# Side-chain replacements in an antibody Fv against a bacteriophage CI repressor N-terminal domain

This site asks a binder to cover a small nonpolar patch while also satisfying exposed backbone groups and the acidic, basic and neutral polar side chains around it. It spans a short loop and neighbouring helices of a bacteriophage CI repressor N-terminal domain-containing protein from Oleidesulfovibrio. All structures and effects on binding described here are computed predictions, not measurements.

Target sequence: MTAAFERIMAELGIVTQTQLSKELGINQASVSIAKRSGDIPPRWLLTLLRKYHLNPDWVMTGLGPKFSVPADYAEAEVQTIRRPDFHLGF

Starting Fv: VH: QVQLVESGGGVVQPGRSLRLSCAASGFTFSSSNMHWVRQAPGKGLEWVAIILSEGGKKYYADSVKGRFTISRDNSKNTLHLQMNSLRAEDTAIYYCARQSLWGYDDEDPDYIGVWGQGTTVTVSS VL: QSVLTQPPSVSEAPRQRVTISCSGSSSNIGSEDVNWYQQFPGKAPKLLIYYDNKRPSGVSDRFSGSKSGTSASLAISGLQSEDEAYYYCAALDSSTRGWVFGGGTKLTVL

Predicted structure:
């Protein structure tokens, strides 16, 4: 999953793991733990989706559309996504 | 051992171009962010540019933006700096530097940690 | 010039302790990690401290780093003549995505 981390870093335009931890609202050690495990935690995918509209499937695979919504849907779809507590199936 | 060896420096006139190279060995080059940092004679360090390991995204200091181009060739483990429209204030030692992002050791820090010995660029009329 | 402010020089007697200050802003030291570099004349910089206060393998525990607000400090205890060098603080600037360096501090061991 090194490539998924690198896609996130490149798309957000950030250059350190500390910047990534701040974007995700977590400590830097949690980024190091996920790097060692090779897994992107589902919570990160939800945060990136909500903040940047990044498609979780694109983050994980590099394939398909990079963004989850058309720009003209952003406000309505973002509001709906924020309300349910659920796991993304990856 | 981790090594970075710069080359391509020299004496050039203002307005001319120069291309620097950096040969890397002893680490996974394709998984590192790579930097150029310069130091004018008798002055401090000044960051010049970064090229990311993934996607080849590049960022530049304002002082060189539009004139310098950073690039990498992962198949040859080389980093480059194309310097166009050189000015007297570009006179400096240019260091190639590694930022390990994704080392195989869990304790590898995310910082500019390894520097070459530098190559000297002198821009004078 | 340098975005981060350091004193141009500091000096202290052998075996004593010295601190080198580094002053920045909310866009760099205040929000990003501070690194410290040691540079001997004619040599490349060497990493001394990363993540504000951590030491790479092979760096003596006589070197320590700290940060408060938009300021950082490098402390060197048990000063030795081999510590005479230039010391630079550095941080990423979150607004530009570039690194900024202090102007450097010359340490003299009396």
């Amino acid at each position: 999953m090194t490539a998924a981390f690198e896609r996130i870093m490149a798309e957000l335009g950030i250059v350190t793991q500390t910047q990534l931890s701040k974007e995700l609202g977590i400590n830097q050690a949690s980024v190091s733990i996920a790097k060692r495990s090779g897994d992107i935690p589902p919570r990160w995918l939800l945060t990136l989706l909500r903040k940047y509209h990044l498609n979780p499937d694109w983050v994980m695979t590099g394939l398909g559309p990079k963004f989850s919504v058309p720009a003209d849907y952003a406000e309505a779809e973002v509001q709906t996504i924020r309300r349910p507590d659920f796991h993304l199936g990856f | 051992q981790v090594q970075l060896v710069e080359s391509g420096g020299g004496v050039v006139q203002p307005g001319r171009s120069l291309r620097l190279s950096c040969a890397a060995s002893g680490f996974t080059f394709s998984s590192s962010n790579m930097h150029w940092v310069r130091q004018a004679p008798g002055k401090g360090l000044e960051w010049v540019a970064i090229i990311l390991s993934e996607g080849g995204k590049k960022y530049y200091a304002d002082s060189v933006k539009g004139r310098f181009t950073i690039s990498r060739d992962n198949s040859k483990n080389t980093l480059h700096l194309q310097m166009n429209s050189l000015r007297a204030e570009d006179t400096a030692i240019y260091y190639c530097a590694r930022q390990s992002l994704w080392g195989y050791d869990d304790e590898d820090p995310d910082y500019i940690g390894v520097w070459g010995q530098g190559t000297t660029v002198t821009v004078s009329s | 010039q340098s975005v981060l402010t350091q004193p141009p020089s500091v000096s202290e007697a052998p075996r004593q302790r010295v601190t080198i200050s580094c002053s920045g802003s909310s866009s760099n030291i205040g929000s990003e990690d501070v690194n410290w570099y040691q540079q001997f004349p004619g040599k490349a910089p060497k990493l001394l401290i990363y993540y504000d206060n951590k030491r790479p393998s092979g760096v003596s525990d006589r070197f320590s780093g700290s940060k408060s607000g938009t300021s950082a400090s490098l402390a060197i205890s048990g000063l030795q003549s081999e510590d005479e060098a230039y010391y630079y603080c550095a941080a990423l600037d979150s607004s530009t995505r570039g690194w900024v360096f202090g102007g450097g501090t010359k340490l003299t061991v009396l």

Antibody numbering is sequential along each chain, and residues without a chain label belong to the target. Each design is built on and compared with the baseline, the best design up to that point.

## 1. Heavy-chain N33F/W102S

Heavy-chain N33F/W102S gives a better predicted binder and becomes the baseline. In CDR-H1, the asparagine only grazes V15, whereas phenylalanine lies against E6, M9 and V15. In CDR-H3, serine gives up the tryptophan's packing against T2, F5 and K35. Covering the nonpolar patch plausibly outweighs that loss, although neither replacement is tested alone.

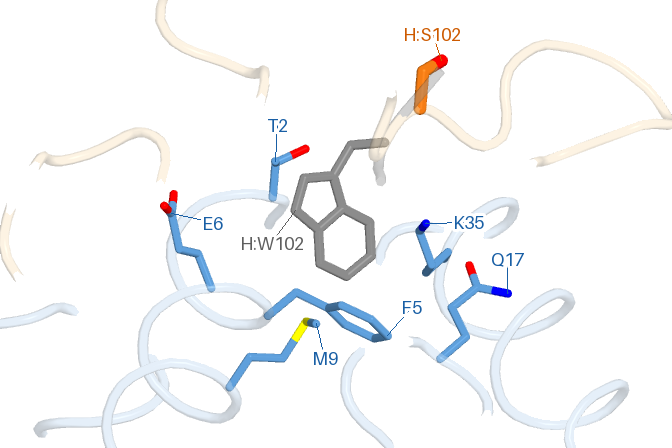
Heavy-chain W102S near T2, F5 and K35, with the old side chain gray, the new one orange and target residues blue. Each close-up shows one of several predicted models, with close polar atoms joined by dashes; only those that persist from model to model count as bonds in the text.

## 2. Heavy-chain F33L and light-chain D33W

Combining heavy-chain F33L with light-chain D33W is predicted to impair binding severely. No reliable bound arrangement emerges, so the new contacts are unknown. The pair removes the ring covering E6, M9 and V15 and replaces the CDR-L1 aspartate that hydrogen-bonds to T18 with a bulky indole. Either could be responsible.

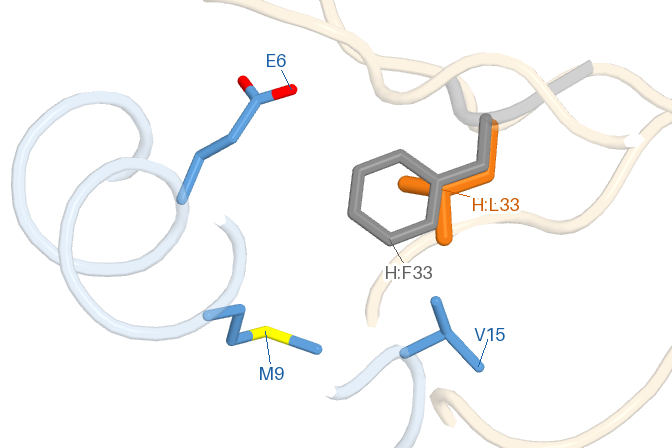
Heavy-chain F33L overlaid on the earlier pose, beside E6, M9 and V15.

## 3. Heavy-chain G55D/E107D

With heavy-chain G55D/E107D, predicted binding improves, and both replacements are carried forward. Neither position, in CDR-H2 and CDR-H3 respectively, touches the target consistently before or after. The pose shifts: heavy-chain F33 reaches A10, heavy-chain L52 reaches G13, and the hydrogen bond to E6 passes from heavy-chain S53 to heavy-chain S31. The effect may be indirect, through loop shape.

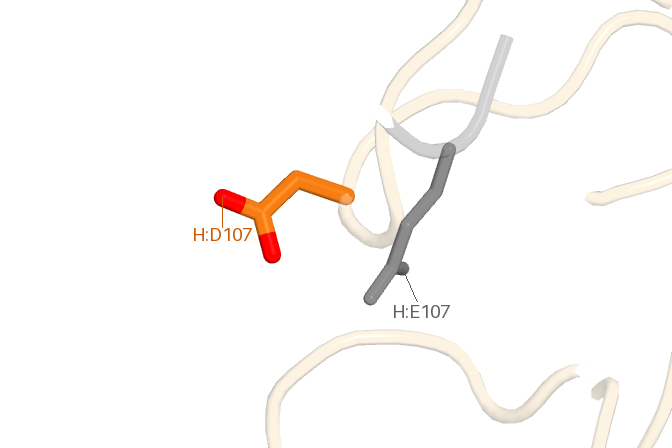
Heavy-chain E107D with the old binder overlaid on the new pose and no target residue close enough to draw.

## 4. Heavy-chain L101I and light-chain E32M

The design carrying heavy-chain L101I and light-chain E32M is a poorer predicted binder. The CDR-H3 isoleucine keeps the contact with E6 and the backbone hydrogen bond to K35, and adds T2. In CDR-L1, methionine rests against Q19, where glutamate was only loosely engaged. However, the contacts gained in design 3 disappear, which may cost more than the new packing provides.

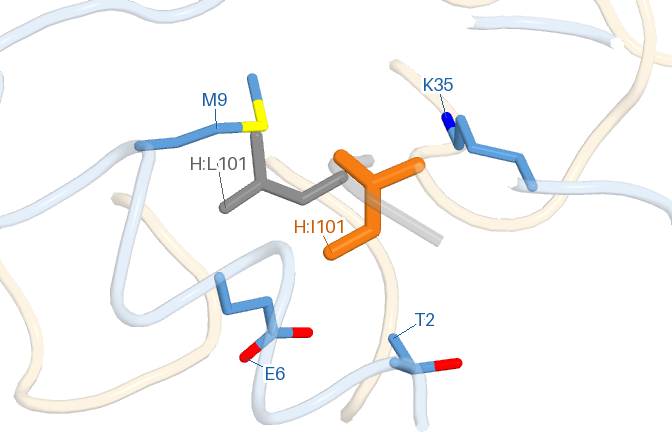
Heavy-chain L101I among T2, E6, M9 and K35.

## 5. Light-chain S31V/R97G

Light-chain S31V/R97G yields a far poorer predicted binder. The model cannot place it on the target with confidence. In the baseline, the serine's backbone in CDR-L1 hydrogen-bonds to K22, and the CDR-L3 arginine bonds to the backbone of G13. Glycine removes that donor and may loosen its loop, while branched valine could distort CDR-L1.

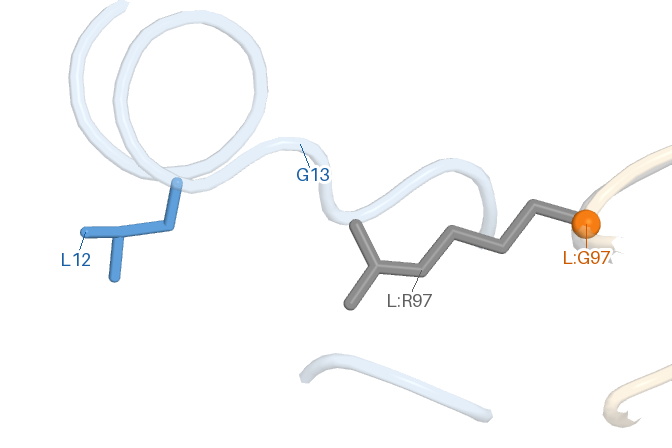
Light-chain R97G overlaid on the earlier pose, near L12 and G13.

## 6. Light-chain E32D/Y51K

Light-chain E32D/Y51K is predicted to impair binding. The shorter aspartate gains a hydrogen bond to T16 and packs against T16 and T18, but neighbouring light-chain D33 loses its bond to T18. In CDR-L2, lysine scarcely reaches Q28, which the tyrosine ring covered. These losses appear to outweigh the new bond.

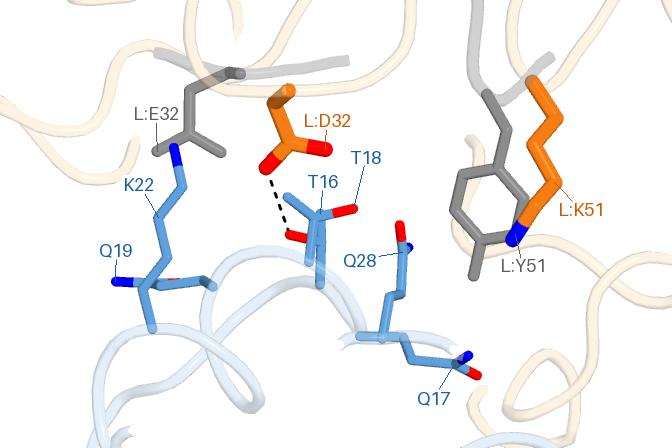
Light-chain E32D/Y51K with T16, T18 and Q28 among the surrounding residues.

## 7. Heavy-chain F33Y/L52V

Predicted binding is greatly impaired by heavy-chain F33Y/L52V. Tyrosine hydrogen-bonds to the I14 backbone and still touches V15, but leaves M9 and A10. The shorter valine in CDR-H2 keeps A10 and loses G13. A hydrogen bond seems a poor exchange for close nonpolar coverage here, though the two replacements cannot be judged separately.

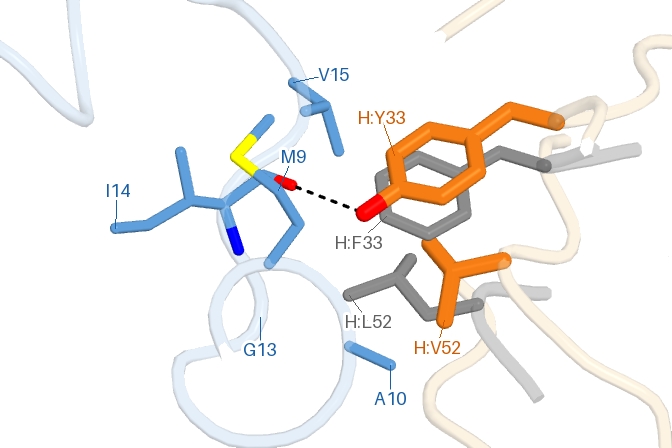
Heavy-chain F33Y/L52V beside M9, A10, G13, I14 and V15.

## 8. Heavy-chain E54G

Heavy-chain E54G leaves predicted binding essentially unchanged, and the baseline stands. This CDR-H2 glutamate has no persistent contact, and glycine only brushes E6 and A10. Heavy-chain S53 takes over the bond to E6 and heavy-chain K57 bonds to the E11 backbone, but heavy-chain D55 approaches the like-charged E11. Gains and costs may cancel.

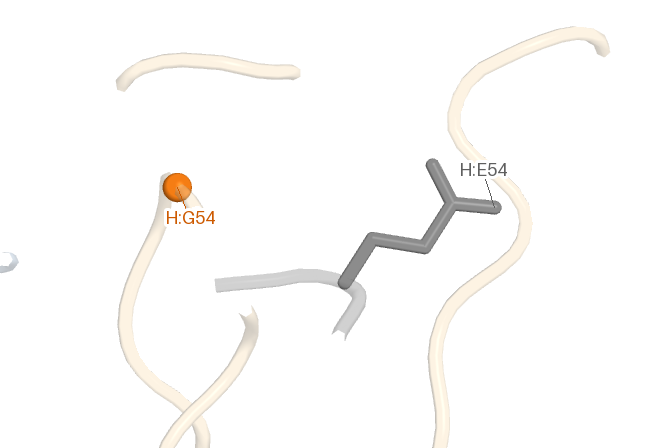
Heavy-chain E54G with the old binder overlaid on the new pose and no target residue within drawing range.

## 9. Light-chain D33H

Light-chain D33H makes a poorer predicted binder. Aspartate both packs against T18 and hydrogen-bonds to it, whereas histidine makes only glancing contact with T18 and Q28. A compact carboxylate probably suits this threonine, near the start of a helix, better than a larger, mostly neutral ring.

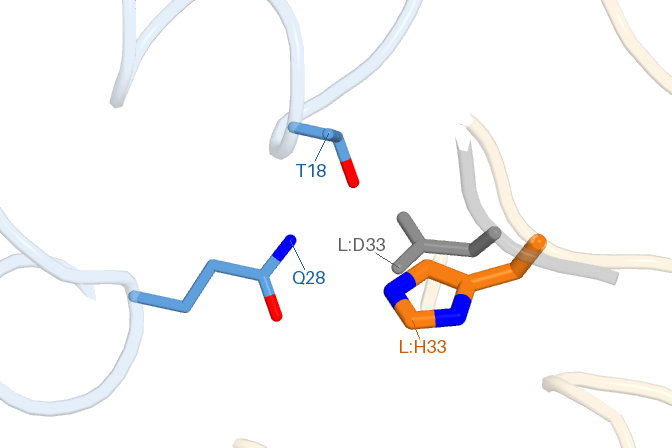
Light-chain D33H beside T18 and Q28.

## 10. Heavy-chain K57Y

On its own, heavy-chain K57Y is predicted to impair binding. The CDR-H2 lysine lies along L12 and G13, while tyrosine packs against A10 and E11 and hydrogen-bonds to E11. The pose shifts, separating heavy-chain F33 from A10 and heavy-chain L52 from G13. The rigid ring may disturb a fit that flexible lysine allows.

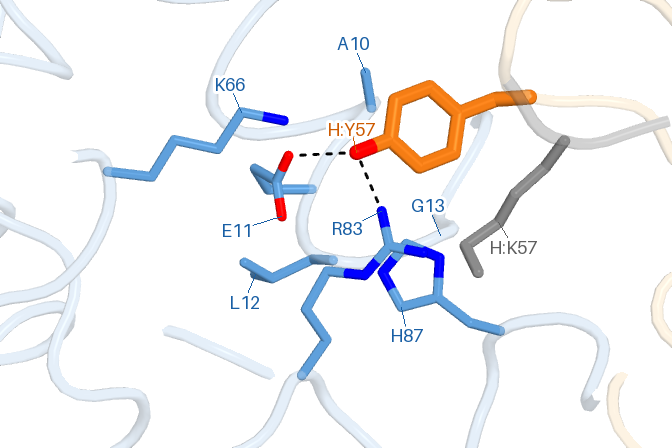
Heavy-chain K57Y near A10, E11, L12 and G13.

## 11. Heavy-chain L101V/Y111A

Heavy-chain L101V/Y111A is a better predicted binder and becomes the baseline. Valine retains E6 and the backbone bond to K35 while adding M9. Alanine, also in CDR-H3, gives up the tyrosine's packing against T16 and hydrogen bond to T18. Heavy-chain G103 gains a backbone bond to K35, suggesting that the trimmed loop settles more favorably against the target.

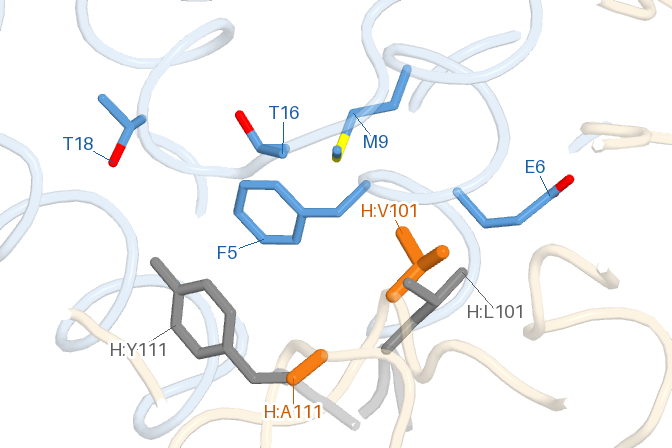
Heavy-chain L101V/Y111A with F5, E6, M9, T16 and T18.

## 12. Heavy-chain Y104G and light-chain L92T

Together, heavy-chain Y104G and light-chain L92T give a poorer predicted binder. Glycine in CDR-H3 loses the tyrosine's packing against K35 and R36, and heavy-chain G103 switches its backbone bond from K35 to Q17. In CDR-L3, threonine barely meets V15, T16 and Q19, all of which leucine covered. Reduced packing at either position could explain the result.

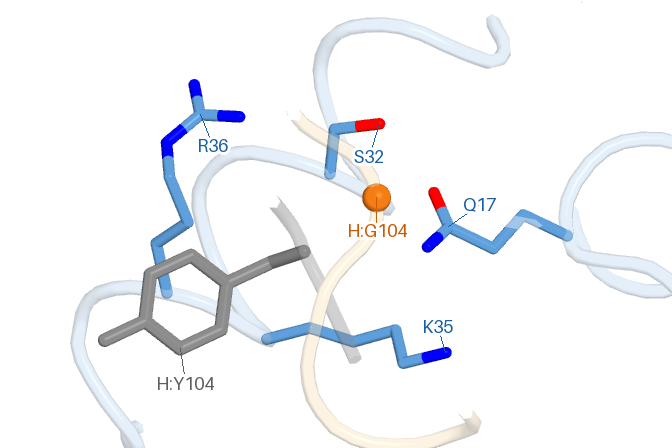
Heavy-chain Y104G near Q17, S32, K35 and R36.

## 13. Light-chain L92T

Light-chain L92T alone is predicted to impair binding severely. Packing against V15, T16 and Q19 again fades, and heavy-chain G103 loses its bond to K35. Threonine is probably too short and polar to stand in for leucine. The milder loss in design 12 means that heavy-chain Y104G cannot be assumed harmful, and the contacts do not clearly explain the difference.

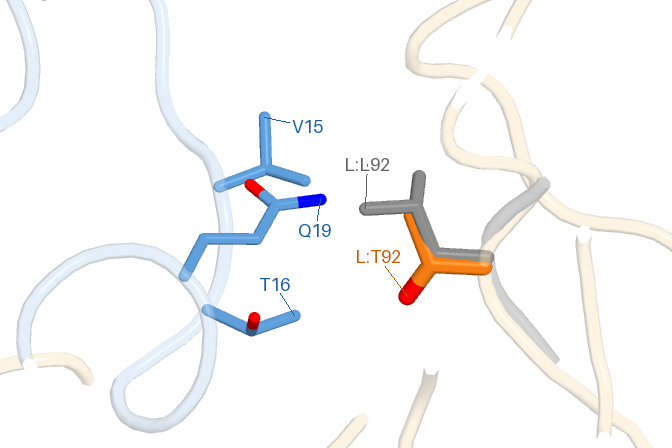
Light-chain L92T facing V15, T16 and Q19.

## 14. Heavy-chain K57Y/Y59T

A poorer predicted binder results from heavy-chain K57Y/Y59T. The new tyrosine packs against A10 and G13 and bonds to the G13 backbone, but the lysine's bond to the E11 backbone is gone. Threonine, also in CDR-H2, loses the original tyrosine's bond to G13 and packing against V15. As in design 10, heavy-chain F33 leaves A10 and heavy-chain L52 leaves G13, consistent with a disruptive ring at heavy-chain position 57.

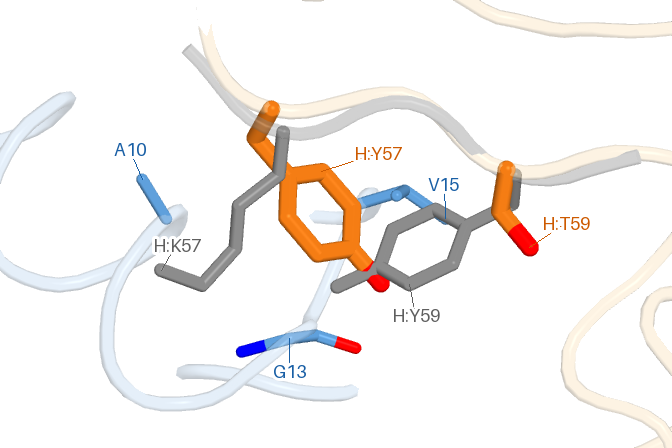
Heavy-chain K57Y/Y59T near A10, G13 and V15, with the old binder overlaid on the new pose.

## 15. Heavy-chain E54G

On the current baseline, heavy-chain E54G is predicted to improve binding and is kept. Glycine again only brushes E6 and A10, heavy-chain S53 bonds to E6, and heavy-chain D55 nears E11. Heavy-chain Y104 now reaches T2, while light-chain R97 loses its bond to G13. Because the same replacement is neutral in design 8, its benefit seems to depend on the trimmed CDR-H3.

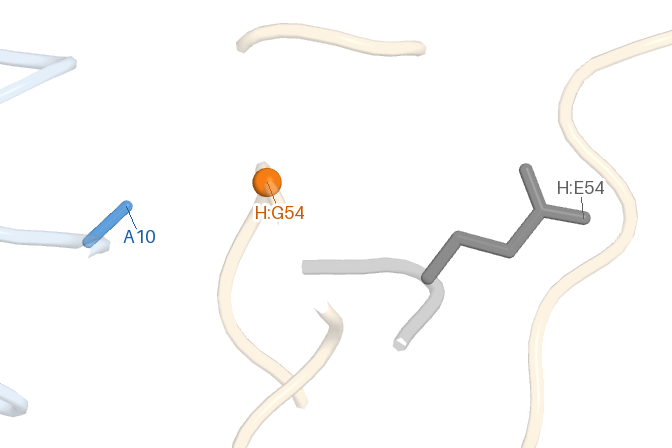
Heavy-chain E54G near A10, with the old binder overlaid on the new pose.

## What the target wants from a binder

Design 15 is the best overall, carrying heavy-chain N33F/E54G/G55D/L101V/W102S/E107D/Y111A and an unchanged light chain. It is a far better predicted binder than the starting Fv, with a moderately confident modelled interface.

Final Fv: VH: QVQLVESGGGVVQPGRSLRLSCAASGFTFSSSFMHWVRQAPGKGLEWVAIILSGDGKKYYADSVKGRFTISRDNSKNTLHLQMNSLRAEDTAIYYCARQSVSGYDDDDPDAIGVWGQGTTVTVSS VL: QSVLTQPPSVSEAPRQRVTISCSGSSSNIGSEDVNWYQQFPGKAPKLLIYYDNKRPSGVSDRFSGSKSGTSASLAISGLQSEDEAYYYCAALDSSTRGWVFGGGTKLTVL

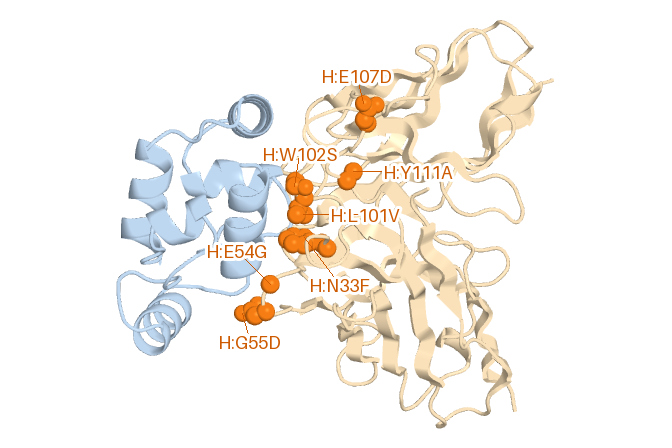
The final complex, with the target pale blue, the binder pale orange and side chains that differ from the start shown as orange spheres.

The predictions favor nonpolar coverage of M9, A10 and V15, supplied by heavy-chain F33, I50 and L52 and light-chain L92 and W99. Around this core, they favor a short acid at light-chain 33 for T18, flexible lysine at heavy-chain 57 for the E11 backbone, and tyrosines at heavy-chain 59 for G13 and V15 and at light-chain 51 for Q17 and Q28. In CDR-H3, smaller side chains at 101, 102 and 111 accompany backbone bonds to K35, which also forms a salt bridge with heavy-chain D110. Glycine at heavy-chain 54 helps in that setting.

Single replacements give the firmest evidence on what to avoid: threonine at light-chain 92, histidine at light-chain 33 and tyrosine at heavy-chain 57. Paired replacements suggest, less securely, leaving heavy-chain F33 and L52 and light-chain S31 and R97 in place. Overall, the predictions favor preserving the nonpolar core over adding a hydrogen bond that displaces it.